# Nanobody mutants against an SH2 domain-containing protein

The target is an SH2 domain-containing protein from Anguilliformes.

Target sequence: MFHSIYYGKISREETERLLEKYGMEGSFLARDSESVPGAFCLCVRRASFVHTYRIYWCAEGWSIKTSPEVKMQSFETLDKLIDCCRRGASDKMAALLHPLDRRALPQAGPNKELSYMEM

Starting nanobody, numbered sequentially along the chain: EVQLVESGGGLVQPGGSLRLSCAASGRTSSITLMGWFRQAPGKGRELVASIVTSSGSTYYPDSVEGRFTISRDNAKRMVYLQMNSLRAEDTAVYYCAARGAVSGSSYKNYWGQGTQVTVSS

Modelled complex:
């Protein structure tokens, strides 16, 4: 799952454009964090806004912060993190309903170099 | 595989400095992020510095920002942690870590064996 929704190094503005143009309520994608190098951002369209949740590198694998007051939950893999978030295990985040698959978009571009790196 | 070997740990007085080194070998071309974690007695491992291999961008948690500096020598495949103004609470085993992209849209963490840093008066 994570590979198909990971758009690499795209800006917050490009994220909003993609989710508005190609998404619907509950559409989501992941990108690199601009403010925390090495982290990812999980971005979800809800009620005309894009809600952004940062995913951090941690010793157990990956952790996500869903609100300022909730302790971070850790996962061994990004796929497990996404699956858990989709099942609503974190009550403090927008629902992840529709993966915005980058391969289904016109001119799927920014992640081609990452596909080579995964070989 | 990627192998990571740390060096440079030791005993130092409060206010002192140490420089840790991490040599990376093996299939390092997939490595996207390198960093240092530490584990104090009775605690979990926590990130203390990271560096993105493509851009050189760095990240530090508040507990060490301004005191620790991560750097990388691409030619030697080395990562360093300069630790200044050391405090007793910095006492821990320090681990070099790397994050690499692997096939099937997964990431793998690689760990060194650790090097002990002890800060005591």
């Amino acid at each position: 799952m994570f590979h198909s929704i990971y758009y690499g190094k795209i800006s917050r503005e490009e994220t909003e454009r993609l989710l508005e143009k190609y998404g619907m309520e509950g559409s989501f994608l992941a990108r690199d964090s601009e403010s925390v190098p090495g982290a990812f951002c999980l971005c979800v369209r809800r009620a005309s806004f894009v809600h952004t949740y940062r995913i951090y590198w941690c010793a157990e694998g990956w952790s996500i912060k869903t609100s300022p007051e909730v302790k971070m939950q850790s996962f061994e893999t990004l796929d497990k993190l996404i699956d858990c978030c989709r099942r609503g295990a974190s009550d403090k985040m927008a629902a992840l309903l529709h993966p915005l698959d980058r391969r289904a978009l016109p001119q799927a571009g920014p992640n081609k170099e990452l596909s080579y790196m995964e070989m | 595989e990627v192998q990571l070997v740390e060096s440079g740990g030791g005993l130092v007085q409060p206010g002192g400095s140490l420089r840790l080194s991490c040599a990376a070998s093996g299939r390092t071309s997939s490595i996207t992020l390198m960093g240092w974690f530490r584990q104090a007695p009775g605690k979990g491992r926590e990130l203390v510095a990271s560096i993105v291999t493509s851009s050189g961008s760095t990240y530090y948690p508040d507990s060490v920002e301004g005191r620790f500096t991560i750097s990388r020598d691409n030619a030697k495949r080395m990562v360093y942690l300069q630790m200044n103004s050391l405090r007793a609470e910095d006492t821990a085993v320090y681990y070099c870590a790397a994050r690499g992209a692997v096939s099937g849209s997964s990431y793998k963490n690689y760990w060194g064996q650790g090097t002990q840093v002890t800060v005591s008066s």

All structures and outcomes here are computed predictions, not measurements, and may not reflect real binding.

## 1. R99M

Within the binder, R99M does not appreciably alter predicted affinity for the target. Arg99 in CDR3 lies against target Trp57 and Trp62 and hydrogen bonds to the backbone of target Gly38. Methionine gives up that bond but stays against both rings, which suggests that the nonpolar stretch of the side chain does much of the work. The starting design remains the reference, meaning the best design so far.

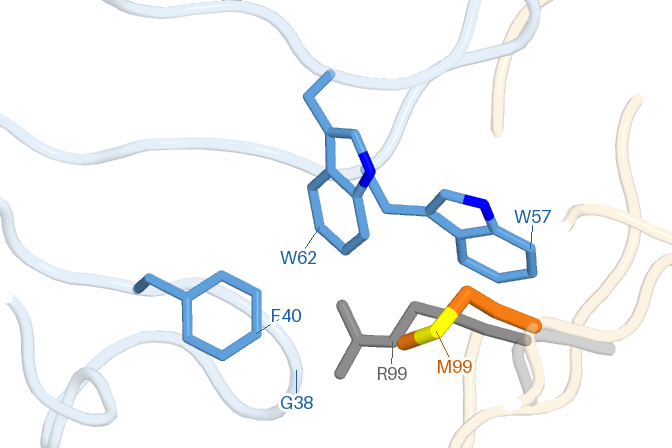
R99M, with the old side chain in gray, the new one in orange, and target Gly38, Phe40, Trp57 and Trp62 in blue. In every panel, a dashed line is a polar contact in that particular model; the description keeps to bonds found in a majority of the models.

## 2. L33P/G35M

Predicted affinity for the L33P/G35M mutant goes down sharply. In the reference CDR1, Leu33 rests on target Gly38 and Trp57, while Gly35 just grazes that tryptophan. The mutant cannot be placed reliably on the target. Proline may distort the backbone and methionine may crowd the ring, but their effects cannot be separated here. Neither is kept.

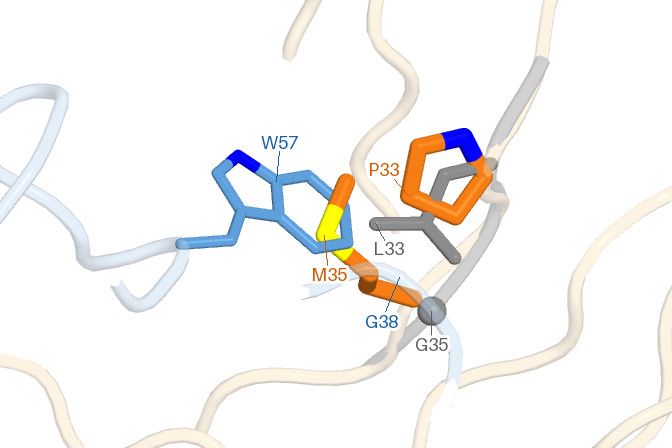
L33P/G35M laid onto the reference pose, with target Gly38 and Trp57.

## 3. G35I

The thing to know about G35I is that it greatly weakens the modelled interaction. Binder Gly35 sits at the edge of target Trp57, and with isoleucine there, no dependable binding arrangement emerges. Having no side chain, glycine probably leaves room for the indole ring that a branched residue would take away. The reference keeps Gly35.

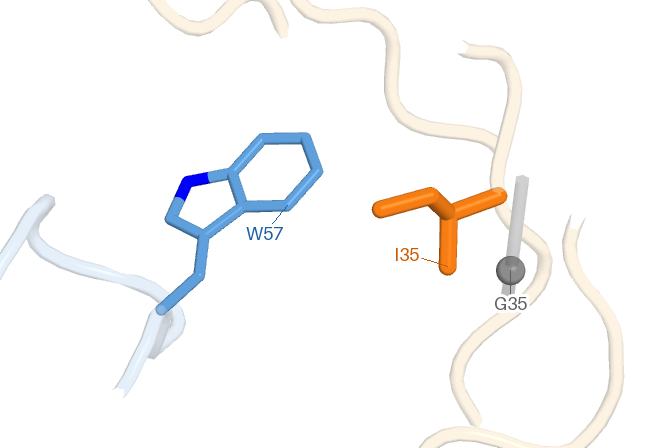
G35I beside target Trp57.

## 4. L33W

The L33W mutation seems to hurt predicted binding badly. Binder Leu33 fits against target Gly38 and Trp57, whereas the mutant's position is too uncertain to assign contacts. Tryptophan is also hydrophobic, but its broad, rigid ring may not fit the space that leucine fills. The mutation is dropped.

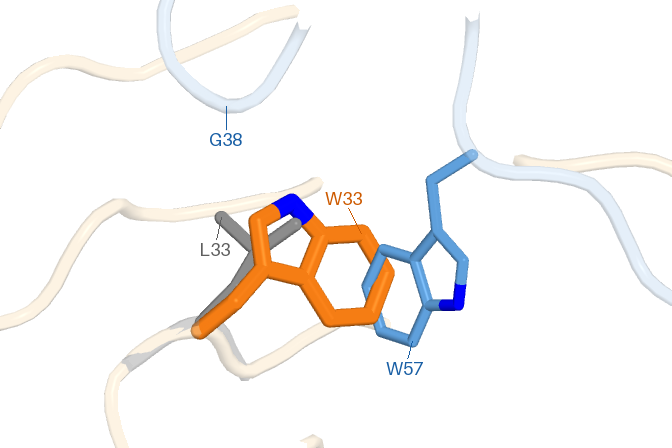
L33W superposed on the reference pose, with target Gly38 and Trp57.

## 5. S105G

Grafting S105G onto the reference improves its predicted grip on the target. Ser105 in CDR3 leans on target His3, while glycine only brushes target Phe2 and His3. Lighter contact does not by itself explain the gain. One possibility is that glycine lets the loop adopt a more comfortable backbone shape. This mutant becomes the reference.

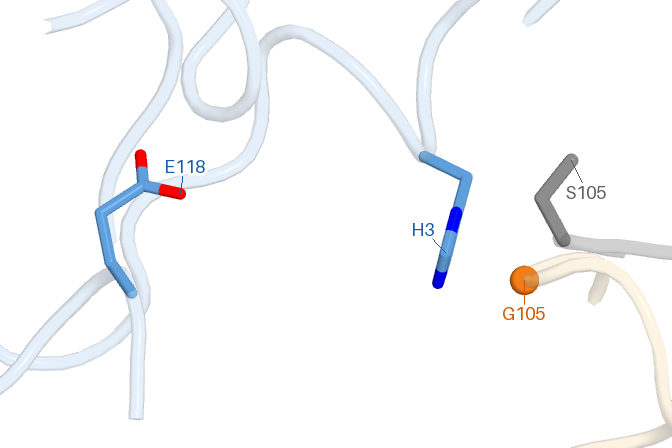
S105G with target His3 and Glu118.

## 6. L33Q/G35S

Within the binder, L33Q/G35S greatly decreases expected affinity. Binder Leu33 covers target Gly38 and Trp57, with binder Gly35 at the rim of the ring, but the mutant yields no trustworthy complex for comparison. Both mutations bring polar groups toward a largely nonpolar surface, where they may shed water without finding hydrogen bond partners. Either could be responsible, and neither is carried forward.

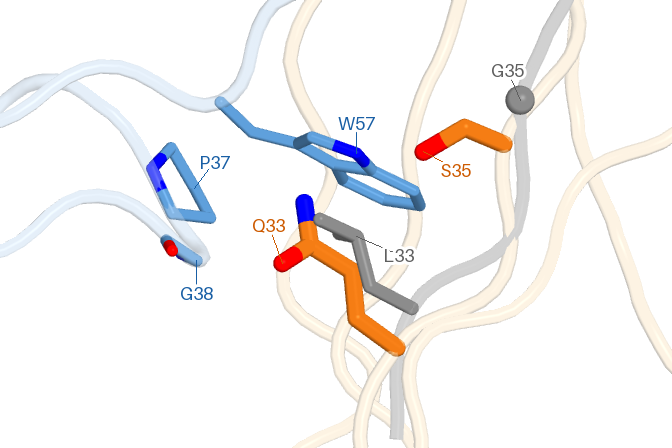
L33Q/G35S with target Pro37, Gly38 and Trp57.

## 7. L33I

Predicted affinity for the L33I mutant falls steeply. Isoleucine matches leucine in size and hydrophobicity, yet the fit of binder Leu33 against target Gly38 and Trp57 gives way to an unresolved binding mode. Isoleucine branches closer to the backbone, so together with L33W this suggests that the site depends on leucine's particular shape. The reference is unchanged.

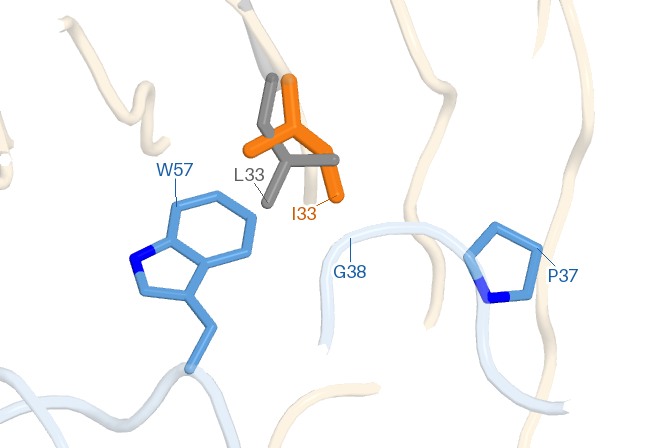
L33I with target Pro37, Gly38 and Trp57.

## 8. S57R

The thing to know about S57R is that it leaves the computed interaction about as strong as before. Ser57 in CDR2 sits against target Pro37. Arginine retains that contact and adds a hydrogen bond to the backbone of target Glu34. The bond may only repay the cost of ordering a long, well-solvated side chain. The mutation is not adopted.

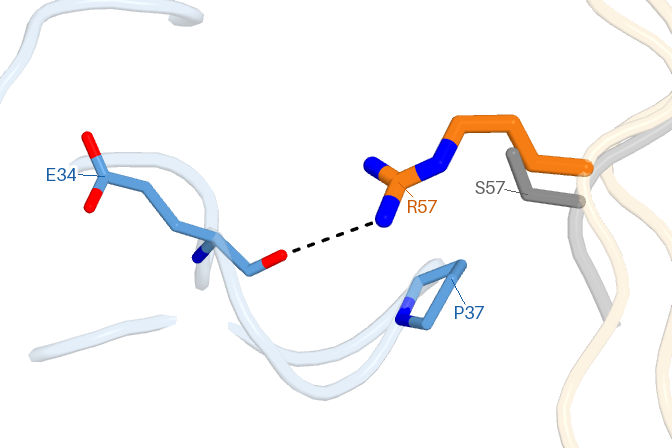
S57R with target Glu34 and Pro37.

## 9. N109F

The N109F mutation appears to do severe harm to predicted binding. Asn109 in CDR3 both touches target Trp57 and hydrogen bonds to it. With phenylalanine, the binder has no convincing placement on the target. The new side chain cannot make that bond and is considerably larger, so lost polarity, crowding or both may be at fault. Asn109 stays in the reference.

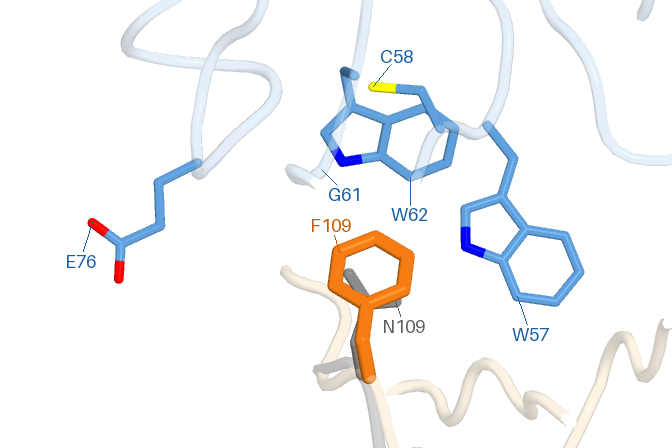
N109F with target Trp57, Cys58, Gly61, Trp62 and Glu76.

## 10. N109R

Grafting N109R onto the reference greatly loosens its modelled grip. The hydrogen bond and close fit between binder Asn109 and target Trp57 disappear, and arginine lies against target Gly61 instead. Binder Arg45, in the framework, also loses contact with target Ala59. Polarity alone is apparently not enough: as with phenylalanine, the larger side chain seems unable to meet the tryptophan as asparagine does. The mutant is set aside.

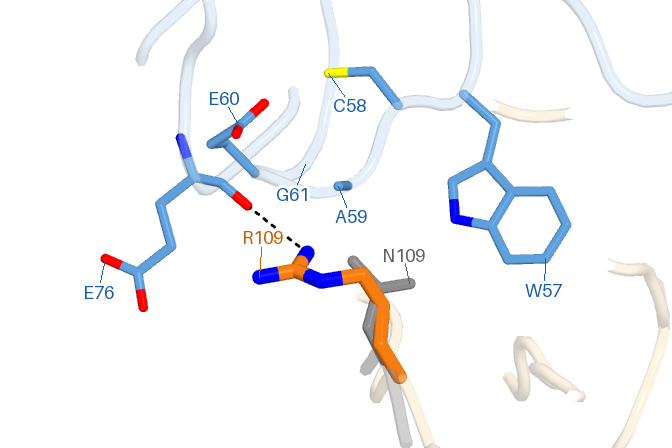
N109R with target Trp57, Cys58, Ala59, Glu60, Gly61 and Glu76.

## 11. V52G

Within the binder, V52G decreases predicted affinity for the target. Val52 in CDR2 presses against target Pro37, which glycine scarcely reaches. Binder Leu33 and Tyr59 pick up contact with that proline, and binder Arg99 trades its contact with target Phe40 for a closer fit against target Gly38. These adjustments apparently do not replace valine's compact hydrophobic cover for the proline ring. The reference keeps Val52.

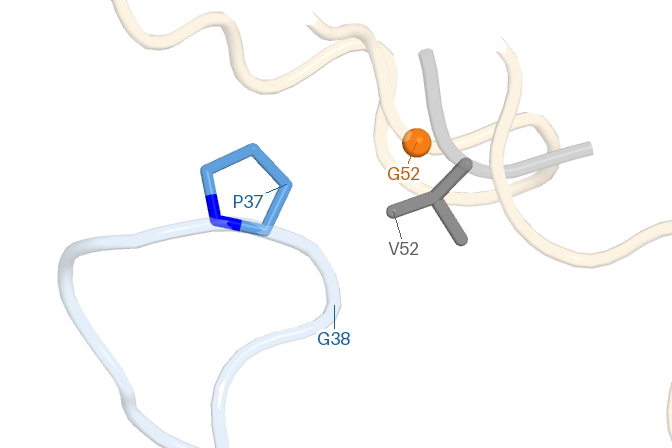
V52G with target Pro37 and Gly38.

## 12. G35S

Predicted affinity for the G35S mutant drops a long way. Binder Gly35 makes only glancing contact with target Trp57, yet even a small serine leaves the complex without a reliable arrangement. This mutation is therefore damaging without L33Q. Since nonpolar isoleucine and polar serine both fail, the likely requirement is empty space or a backbone geometry that suits glycine. The mutation is discarded.

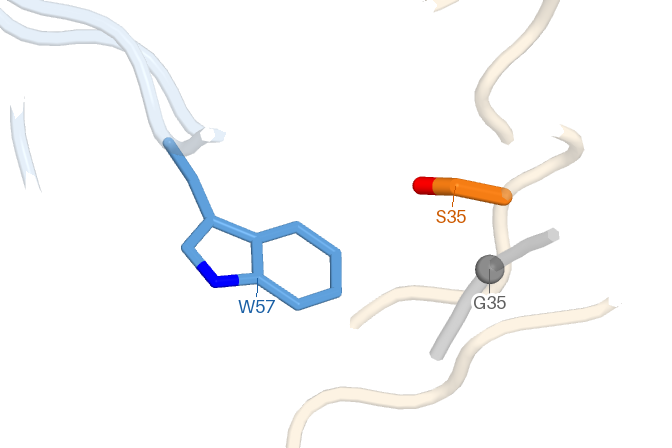
G35S beside target Trp57.

## 13. S57G

The thing to know about S57G is that it strengthens the predicted interaction. Binder Ser57 rests against target Pro37, while glycine only skims it, so the contacts offer no clear explanation. Serine and arginine perform similarly here, which hints that the benefit comes from having no side chain, perhaps by easing the CDR2 turn. The new reference carries S57G/S105G.

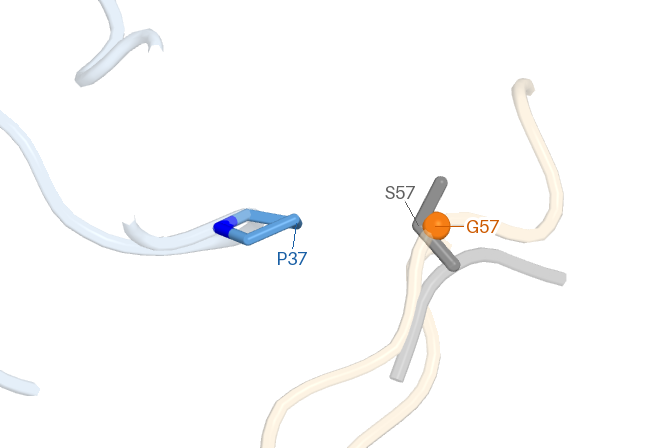
S57G beside target Pro37.

## 14. R99L

The R99L mutation seems to do little to predicted binding. In this reference, binder Arg99 contacts target Phe40, Trp57 and Trp62 and hydrogen bonds to the backbone of target Gly38. Leucine keeps only the tryptophan contacts, and binder Asn109 sits less snugly against target Trp57. As with methionine, an aliphatic surface against the rings appears to make up for what is lost. The reference stands.

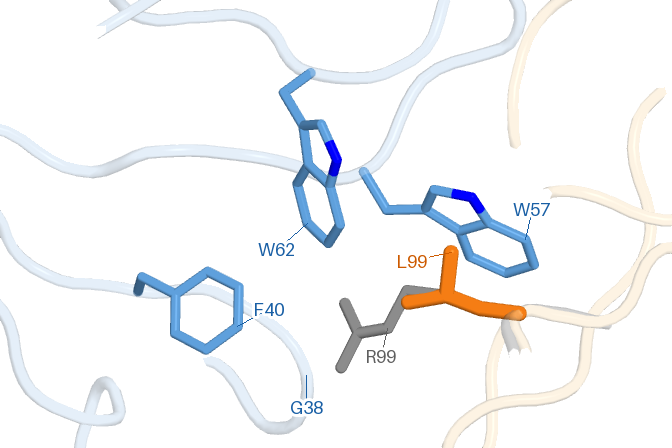
R99L with target Gly38, Phe40, Trp57 and Trp62.

## 15. T58Y/R99K

Grafting T58Y/R99K onto the reference loosens its expected grip. Binder position 58, in CDR2, only grazes target Pro37 as either residue. Binder Lys99 stays against target Trp57 and Trp62 but leaves Phe40, and its hydrogen bond moves from the backbone of target Gly38 to that of Gly61. Binder Asn109 loses its close fit to target Trp57 and gains bonds to the backbone of target Cys58 and Ala59.

The new hydrogen bonds bring no net benefit, possibly because the fit around the tryptophan shifts. Neither mutation is tested alone, so the cause is uncertain, and both are dropped.

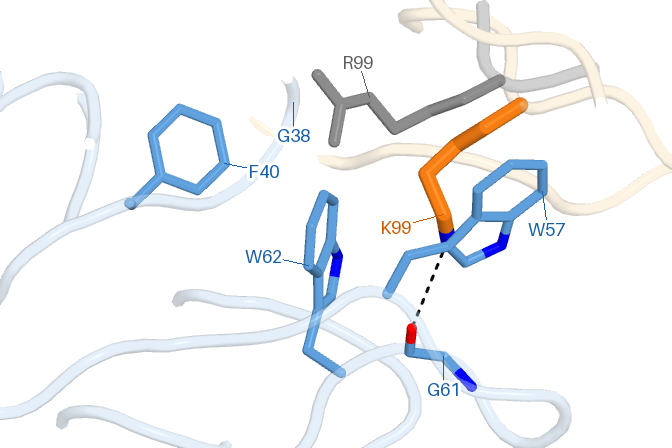
R99K with target Gly38, Phe40, Trp57, Gly61 and Trp62.

## 16. G104V

Within the binder, G104V leaves computed affinity roughly unchanged. Gly104 in CDR3 hardly reaches target His3, whereas valine makes fuller contact with it. As S105G also suggests, more contact with this histidine near the target's N-terminus seems to be worth little. The reference retains Gly104.

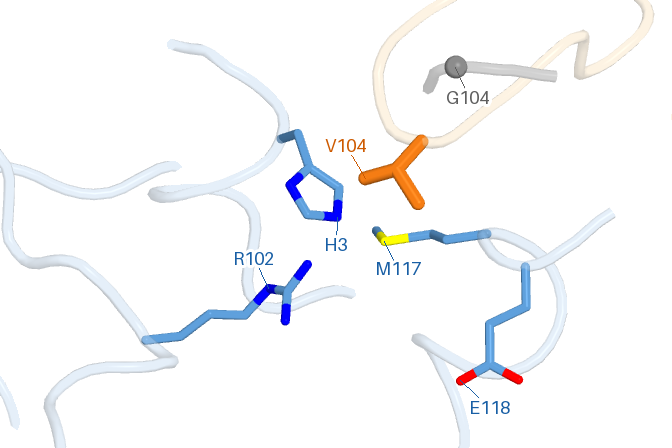
G104V, with the old binder laid onto the new pose, near target His3, Arg102, Met117 and Glu118.

## 17. R99L/V102L

Predicted affinity for the R99L/V102L mutant goes up. Binder Leu99 again lies against target Trp57 and Trp62, giving up arginine's contact with Phe40 and its bond to Gly38, while binder Asn109 eases off target Trp57. Further along CDR3, Val102 has no consistent partner, but the longer leucine just reaches target Met117.

R99L alone makes little difference to the same reference, so the gain points to V102L, at least alongside Leu99. Leucine and methionine are a good hydrophobic match, although so light a touch may not be the whole explanation. Both mutations enter the reference.

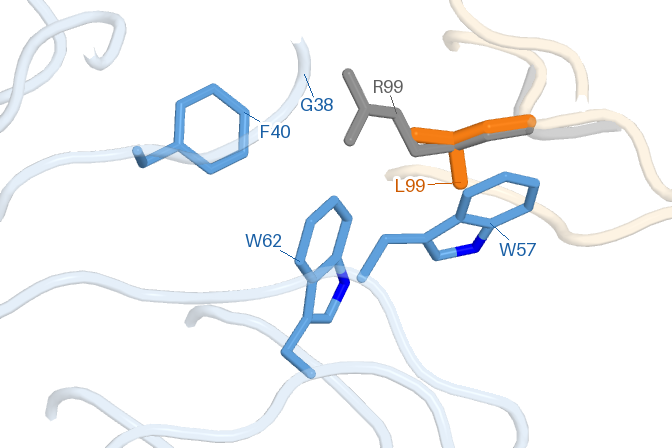
R99L shown with target Gly38, Phe40, Trp57 and Trp62.

## 18. S106R

The thing to know about S106R is that it leaves the modelled interaction essentially alone. Neither serine nor arginine at this CDR3 position makes lasting contact with the target. The side chain probably faces solvent, where extra length and charge matter little. The mutation is not kept.

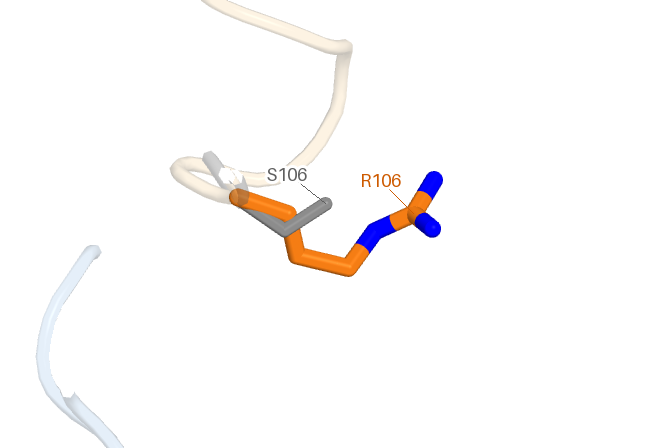
S106R, with no target residue close enough to be drawn.

## The best design and what the predictions favor

The best design overall carries S57G/R99L/V102L/S105G. It is predicted to bind far better than the starting nanobody, and its interface is modelled with confidence.

Final sequence: EVQLVESGGGLVQPGGSLRLSCAASGRTSSITLMGWFRQAPGKGRELVASIVTSSGGTYYPDSVEGRFTISRDNAKRMVYLQMNSLRAEDTAVYYCAALGALSGGSYKNYWGQGTQVTVSS

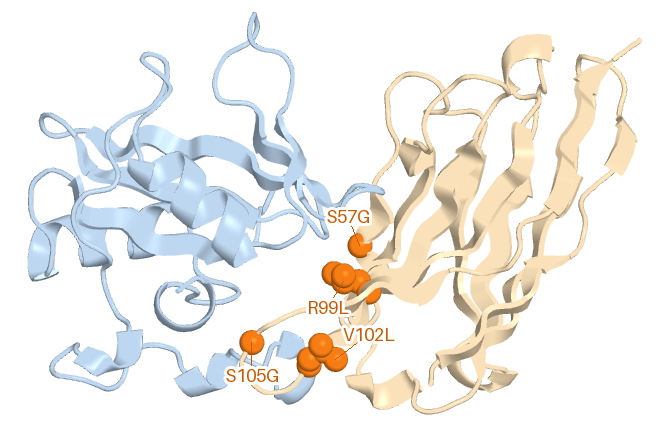
The whole final complex, with the target in pale blue, the binder in pale orange and the side chains that differ from the start as orange spheres.

The predictions favor a binder that fits closely around target Trp57. Binder Leu33, Phe37, Leu47, Ser50, Ala97 and Leu99 surround it, and Asn109 supplies a hydrogen bond. The least tolerant binder positions tested are here: 33 favors the shape of leucine, 35 favors glycine, and 109 favors the short, polar asparagine. Position 99 is more forgiving, with arginine, methionine or leucine all serving against target Trp57 and Trp62.

Around this core, binder Val52 provides useful hydrophobic cover for target Pro37. Binder Tyr59 meets target Val36, binder Tyr107 lies against target Phe40, Trp62 and Leu78, and the framework's Phe37, Arg45 and Trp111 gather around target Ala59, although no mutant tests these tyrosines or framework residues.

The predicted gains lie at the edges, with glycine at binder positions 57 and 105 and leucine at 102 alongside Leu99. The predictions argue against crowding or reshaping the pocket for target Trp57, stripping the side chain from binder position 52, and assuming that an extra contact or hydrogen bond will improve a design.